Reshaping a nanobody against a nuclear transport factor 2 family protein

The surface this nanobody covered in its starting model was a patchwork of helices, loops and a little strand, with hydrophobic side chains set among polar and acidic ones. It belonged to a nuclear transport factor 2 family protein from Bacteroidota. All structures and effects on binding described here were computed, and none was measured.

Target sequence: MATNTHLLKKISEEFAKGNLEFSRDYLADDVKWSILGNDTIIGKEQVLEVSKMLQLQSFPVITIKNVVSEGDFVIVESTGEAKTKNGKPYNQTYCDVFWFNNENLQEITTYLDTVLIKEALADS

Starting nanobody: QVQLQESGGGLVQSGGSLRLSCAASRNDARIYGLGWYRQAPGNQRELVASINMLGFTDYVDSVKGRFTISRDIAENTVYLQMNSLNPEDTAVYYCKGLIRYREKLGHYWGKGTQVTVSS

The two are predicted to dock like this:
């Protein structure tokens, strides 16, 4: 029941920023990561591999705006700023919903602007 | 089983251009990210450019401004447009992808394509 809210927030913030060093030990073996408009990624190793791929390529500078927690949920609102190869701004907004089973991160849902992604892929 | 195949290599004069392609052997294979690497004789394979499932890209300094990585989601293909080529770009170019096919997520290498830039 009572999980350290500070710990849950920290796990969530570090994952949202792409910093897996802190978060990896808290991923459930069967964790699910759903990114709006994409397939759901299932499994600790698969989530880590996708997250590593994001770190191996250009990543927007992530700024945390708000972190709200209630019970076993943490919600992180953030922005990511980058430029496309054509110099156009890419100003993404994220809402990540983290659900914990005790201290294990069990589900992650990422909401973002899919139109921005489609436009960035067309410019890439 | 999924395989990656490069194409578009060849011989080109200095200052010229080539476009490399990397395609997955299965249309229903999802590419989460892909990198182009190159290996000149006597050197280690080095990353040149990468693109992820969200469209973000990265380049090594020596090719920035000259090379462009892009993807065509409909054709499930990733491209490397190489402009202003010089002889130091001569190498075998490989693609490496993080690919999901049927429930299996893994890294796959292509077999490579030769790029030769003459003076």
């Amino acid at each position: 029941m009572a999980t350290n809210t500070h710990l849950l927030k920290k796990i969530s913030e570090e994952f949202a920023k792409g910093n897996l060093e802190f978060s990896r030990d808290y991923l459930a073996d069967d964790v699910k990561w759903s990114i709006l408009g994409n397939d759901t990624i299932i499994g600790k190793e698969q989530v880590l591999e996708v997250s590593k791929m994001l770190q191996l390529q250009s990543f927007p500078v992530i700024t945390i705006k708000n972190v709200v927690s209630e019970g076993d949920f943490v919600i992180v609102e953030s922005t990511g700023e980058a430029k496309t190869k054509n110099g156009k701004p890419y100003n993404q907004t994220y809402c990540d919903v983290f659900w914990f089973n005790n201290e294990n991160l069990q589900e992650i849902t990422t909401y973002l602007d899919t139109v921005l992604i489609k436009e960035a892929l067309a410019d890439s | 089983q999924v395989q990656l195949q490069e194409s578009g290599g060849g011989l080109v004069q200095s200052g010229g251009s080539l476009r490399l392609s990397c395609a997955a052997s299965r249309n229903d294979a999802r590419i989460y990210g892909l990198g182009w690497y190159r290996q000149a004789p006597g050197n280690q394979r080095e990353l040149v450019a990468s693109i992820n499932m969200l469209g973000f890209t990265d380049y090594v300094d020596s090719v920035k401004g000259r090379f462009t990585i892009s993807r065509d989601i409909a054709e499930n293909t990733v491209y490397l447009q190489m402009n202003s080529l010089n002889p130091e770009d001569t190498a075998v170019y490989y693609c490496k992808g993080l690919i999901r096919y049927r429930e299996k997520l893994g890294h796959y290498w292509g077999k490579g394509t030769q790029v030769t830039v003459s003076s």

Positions are numbered sequentially along each chain, without an antibody numbering scheme. Target residues are labelled as such, and all others are the nanobody's. Each mutant was built from, and compared with, the best design so far, called the reference.

1. F to D at position 56 and L to N at position 105 were predicted to diminish binding. F56 in CDR2 had rested against target P60 and Y90, and L105 in CDR3 against target Q46. The mutant could not be placed confidently on the target. Trading hydrophobic side chains for small polar ones may have cost packing at either site.

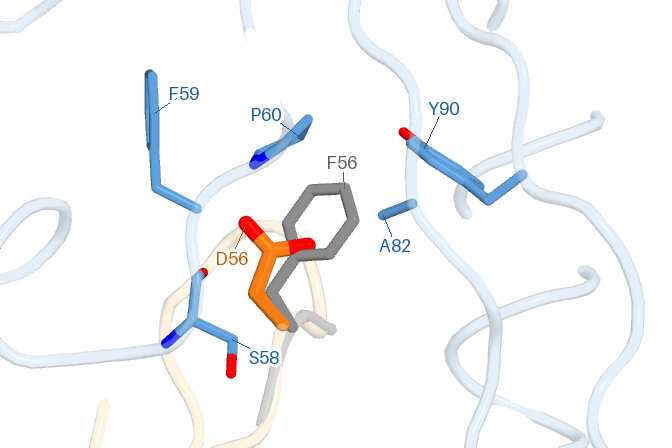
F to D at position 56, overlaid on the reference pose near target P60 and Y90, with the old side chain gray, the new one orange and target residues blue. Dashes in these pictures mark polar contacts in a single prediction; the discussion ignores those that don't recur across predictions.

2. G to L at position 33, D to E at position 58 and R to L at position 100 together underperformed in silico. G33 in CDR1 had only grazed target M53, D58 in CDR2 had leaned on target Q57, and R100 in CDR3 had hydrogen-bonded to the backbone of target T40. No reliable pose emerged, so the responsible substitution was unclear.

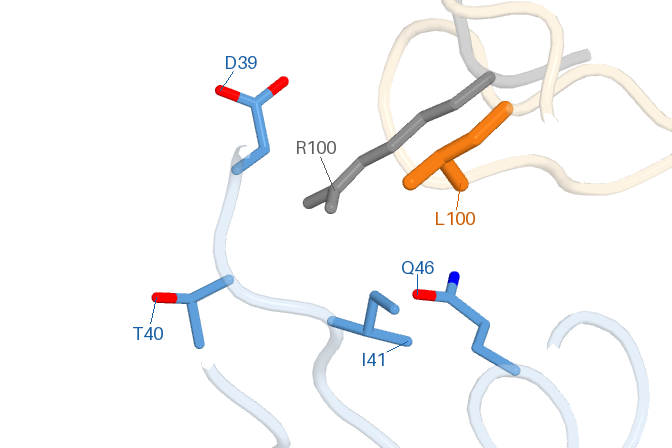
R to L at position 100, overlaid on the reference pose near target D39, T40 and I41.

3. S to Q at position 50 with L to H at position 98 gave a predicted loss. S50 in CDR2 had scarcely reached target L56, while L98 in CDR3 had lain against target E49, V50 and M53. The mutant's placement was uncertain, but a polar histidine plausibly suited that largely hydrophobic stretch of helix less well.

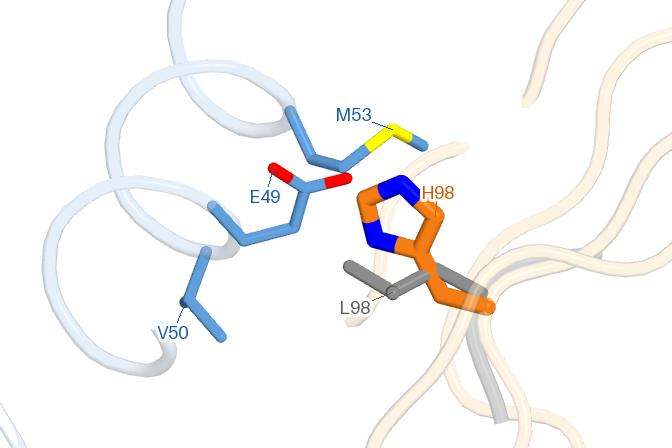
L to H at position 98, with target E49, V50 and M53.

4. R to Q at position 30 and Y to F at position 59 were predicted to boost binding greatly. In CDR1, R30 had hydrogen-bonded to target N38 and formed a salt bridge with target D39; Q30 instead packed against the former and bonded to the latter's backbone. In CDR2, F59 met target K85, where the tyrosine had made no lasting contact, perhaps because the ring without its hydroxyl better suited the lysine's hydrocarbon stem. N52 gained hydrogen bonds to the backbone of target M53 and L54, and framework R71 paired backbone to backbone with target L121, although S70 left target S124. Both substitutions entered the reference.

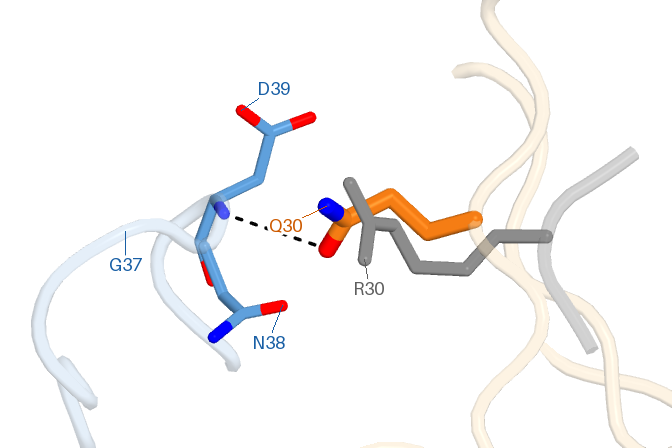
R to Q at position 30, with target G37, N38 and D39.

5. With L to F at position 54 and L to G at position 98, predicted affinity decreased sharply. L54 in CDR2 had nestled against target L54 and I117, its backbone bonded to target Y90, and L98 had covered target E49 and M53. No dependable complex was modelled. The ring may have been too bulky, or glycine may have left a gap.

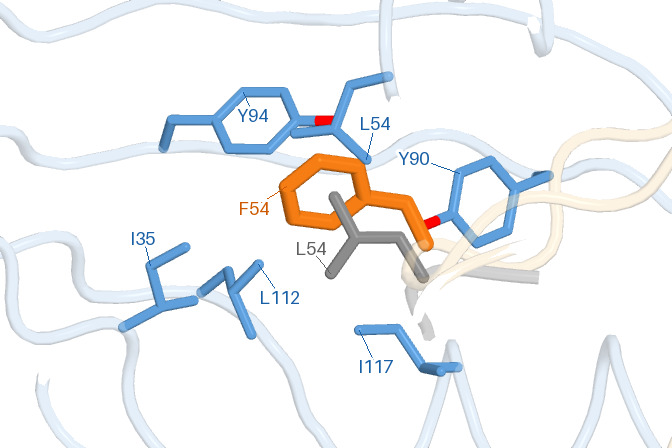
L to F at position 54, with target I35, L54, Y90 and I117.

6. G to V at position 33 and G to S at position 55 produced a large predicted loss. G33 had brushed target M53, and G55 in CDR2 had skimmed target A120, L121 and S124. Such faint contacts did not explain why the mutant lacked a convincing pose, though either glycine might have allowed a backbone shape its replacement disfavored.

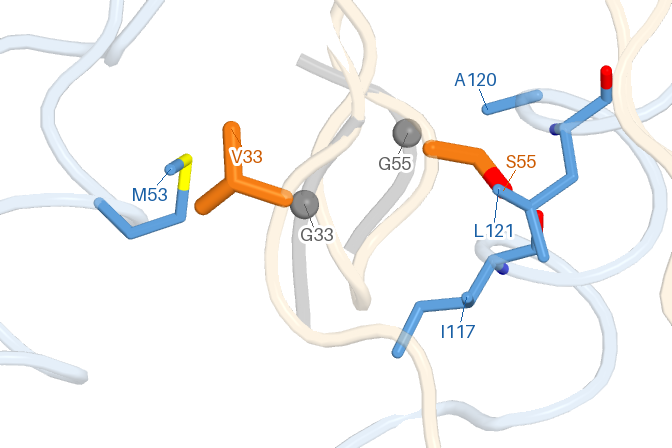
G to S at position 55 and G to V at position 33, overlaid on the reference pose near target M53, A120 and L121.

7. The mutant with D to K at position 58 and L to I at position 98 underperformed badly in silico. The pose shifted. D58 had contacted target L56 and Q57, bonding to the latter's backbone, whereas K58 kept only target L56. I98 stayed on target M53 but exchanged target E49 for V50. Despite additions such as a salt bridge from K96 to target E49, Q30, Y32 and I51 lost packing, suggesting a poorer overall fit.

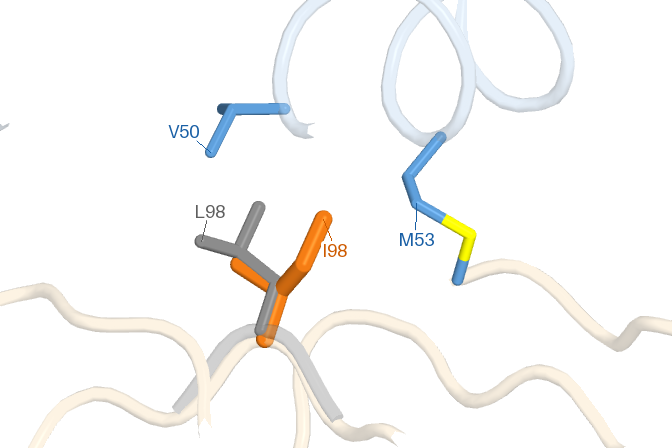
L to I at position 98, with the earlier nanobody overlaid on the new pose near target V50 and M53.

8. Y to W at position 32 and N to L at position 52 were predicted to diminish binding severely. Y32 in CDR1 had sat on target I41 and V50, and N52 in CDR2 had bonded to the backbone of target M53 and L54. The model found no trustworthy arrangement. Leucine could not supply those side-chain hydrogen bonds, and tryptophan may have crowded its site.

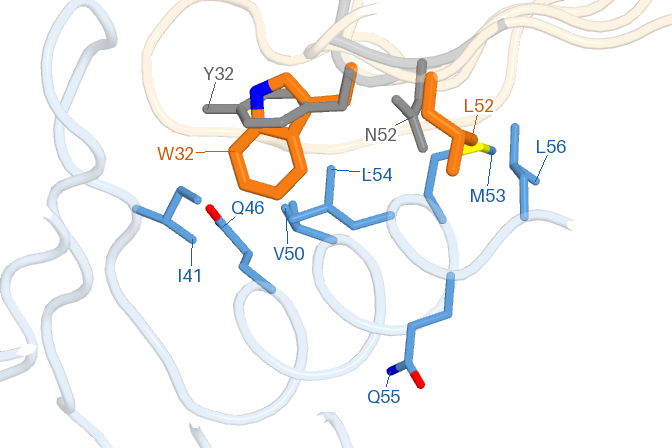
N to L at position 52 and Y to W at position 32, overlaid on the reference pose near target I41, V50, M53 and L54.

9. F to G at position 56 and R to F at position 100 left predicted affinity about level. G56 lost the ring's packing against target S58, F59, P60 and Y90. F100 gave up the bond to target T40 and settled on target L36 and T114. Because the pose was different, the tie did not show that F56 was dispensable in the original one. The reference was unchanged.

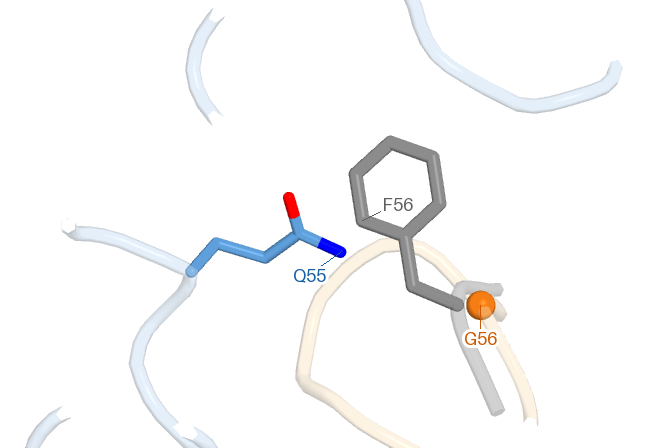
F to G at position 56, with the earlier nanobody overlaid on the new pose near target Q55.

10. Predicted affinity decreased steeply with I to Q at position 51, L to Y at position 98 and R to K at position 100. I51 in CDR2 had touched target L121, L98 target E49 and M53, and R100 the backbone of target T40. The mutant had no credible pose. Polar groups at the former aliphatic sites may have fitted poorly, but the effects could not be separated.

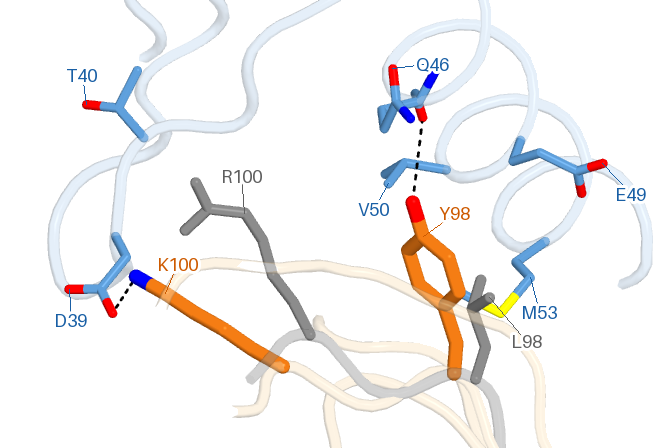
L to Y at position 98 and R to K at position 100, with target T40, E49 and M53.

11. G to L at position 33, M to F at position 53 and R to S at position 100 brought a predicted gain. L33 packed against target M53 and Q57, well beyond glycine's light touch. F53 in CDR2 kept the methionine's contacts with target I35, N38 and L54 and added target V50 and M53. S100 lost the bond to target T40 and only brushed target Q46. S50 now bonded to target Q57 and the L105 backbone to target Q46, while N52 lost its bonds to the target backbone. Fuller hydrophobic packing probably outweighed the losses, and all three substitutions were carried forward.

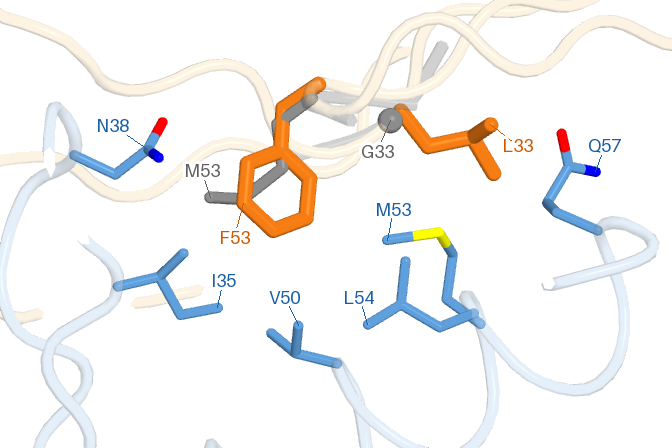
M to F at position 53 and G to L at position 33, with target I35, V50, M53, L54 and Q57.

12. Y to A at position 32 with N to Q at position 52 fell to a large predicted loss. Y32 had covered target I41 and V50, and N52 had rested on target M53. With the pose unresolved, the cause was speculative: alanine may have bared that hydrophobic patch, or glutamine may have been too long.

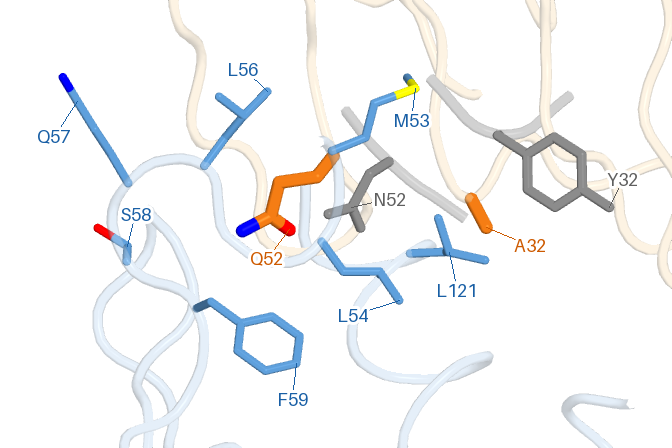
N to Q at position 52 and Y to A at position 32, with target M53, L54 and L56.

13. L to A at position 33 and L to V at position 54 underperformed the reference in silico. A33 retained target M53 but no longer reached target Q57. V54 kept target L54 and added I117, so lost packing there was no obvious explanation. Y32, F56 and H107 gained contacts, but Q30 lost packing on target D39, and the backbone bonds from R71 to target L121 and E103 to target Q46 disappeared. The smaller side chains may have subtly reseated the nanobody.

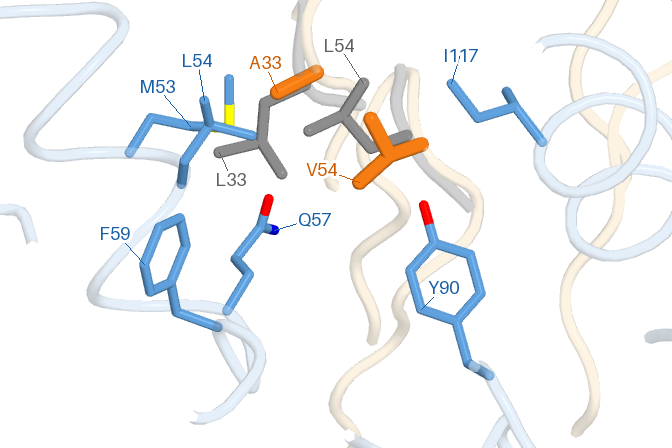
L to V at position 54 and L to A at position 33, with target M53, L54, Q57 and I117.

14. With D to Q at position 58 and S to L at position 100, predicted affinity increased. Q58 kept the aspartate's hydrogen bond to target Q57, packed against that residue and bonded to the backbone of target L56, as a longer amide able to donate hydrogen bonds could. L100 lay against target D39, where serine had merely grazed target Q46. Y32 also bonded to the backbone of target D39, and L54 reached target I117. The pair joined the reference. Since L33 and L100 had both appeared in mutant 2, that loss probably reflected E58 or the different background.

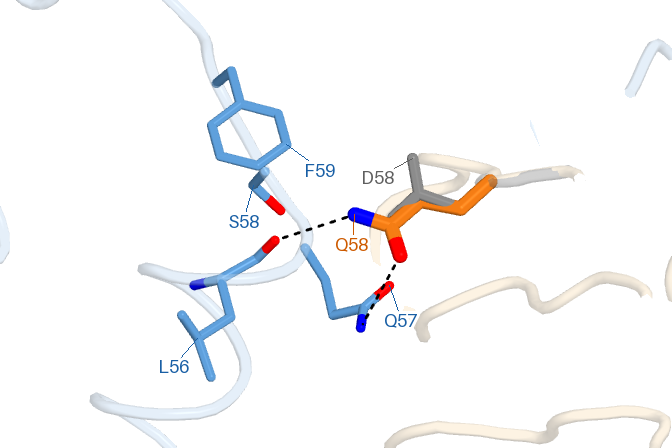
D to Q at position 58, with target L56, Q57 and S58.

15. N to G at position 52 and F to V at position 56 were predicted to diminish binding substantially. N52 had packed on target M53, and F56 on target P60, A82 and Y90. In a different pose, both replacements bonded through their backbones to target Q57, apparently a poor exchange for that packing.

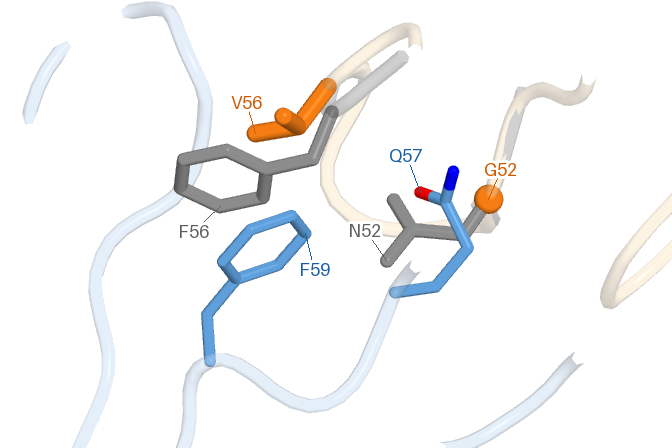
F to V at position 56 and N to G at position 52, with the earlier nanobody overlaid on the new pose near target Q57 and F59.

16. A large predicted loss followed N to L at position 52 and L to P at position 54. N52 had contacted target M53, while L54 had joined target L54 and I117 and bonded through its backbone to target Y90. No firm pose was found. Proline, rigid and lacking a backbone NH, may have distorted CDR2, though L52 had also featured in an earlier loss.

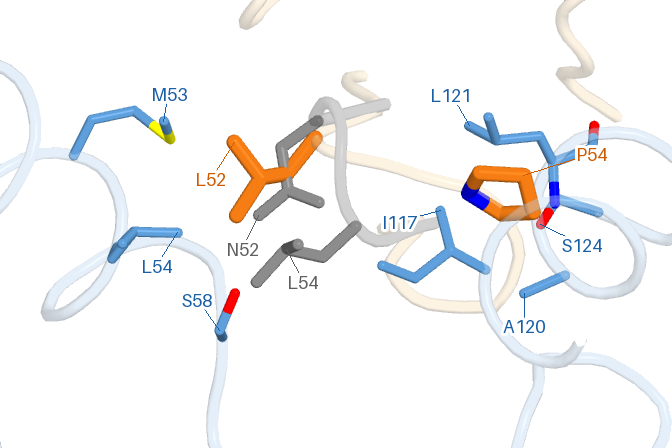
L to P at position 54 and N to L at position 52, overlaid on the reference pose near target M53, L54 and I117.

17. D to L at position 28 and N to Y at position 52 underperformed by a wide margin in silico. D28 in CDR1 had hardly met target D39, whereas N52 sat against target M53. The mutant could not be positioned with confidence. Given the other losses involving position 52, tyrosine seemed the likelier cause, although that position was never changed alone.

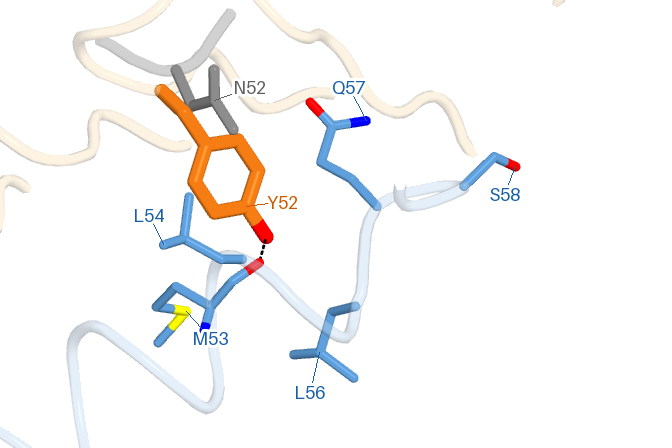
N to Y at position 52, with target M53, L54 and L56.

Mutant 14 was the best design overall, with a confidently modelled interface and a large predicted gain over the start. It carried Q30, L33, F53, Q58, F59 and L100.

Final nanobody: QVQLQESGGGLVQSGGSLRLSCAASRNDAQIYLLGWYRQAPGNQRELVASINFLGFTQFVDSVKGRFTISRDIAENTVYLQMNSLNPEDTAVYYCKGLILYREKLGHYWGKGTQVTVSS

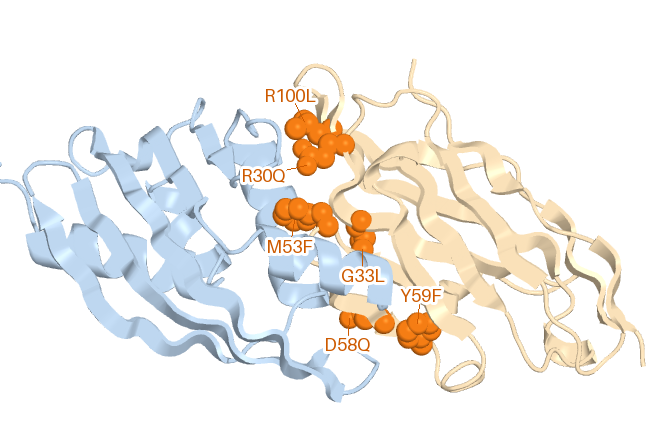
The final complex, with the target pale blue, the nanobody pale orange and side chains that differ from the start as orange spheres.

What the predictions favored was hydrophobic cover around target V50, M53 and L54, supplied by aromatics at positions 32 and 53 and leucines at 33, 54 and 98, with a compact asparagine at 52. Around that center, the best design placed F56 on target P60 and Y90, I51 and I73 on target L121, F59 on target K85, and L105 on target Q46, E49 and V50. At the polar edges, the predictions favored neutral glutamines at 30 and 58, bonding to target backbone, and leucine at 100. Neither starting arginine at 30 or 100 proved essential.

The predictions argued against replacing Y32, N52, L54 or L98, since every mutant that did so was expected to bind less well. Mutants with E or K at 58 also lost ground, and those that shrank F56 lost or changed their pose. Because substitutions always came in groups, these preferences remained inferences from combinations.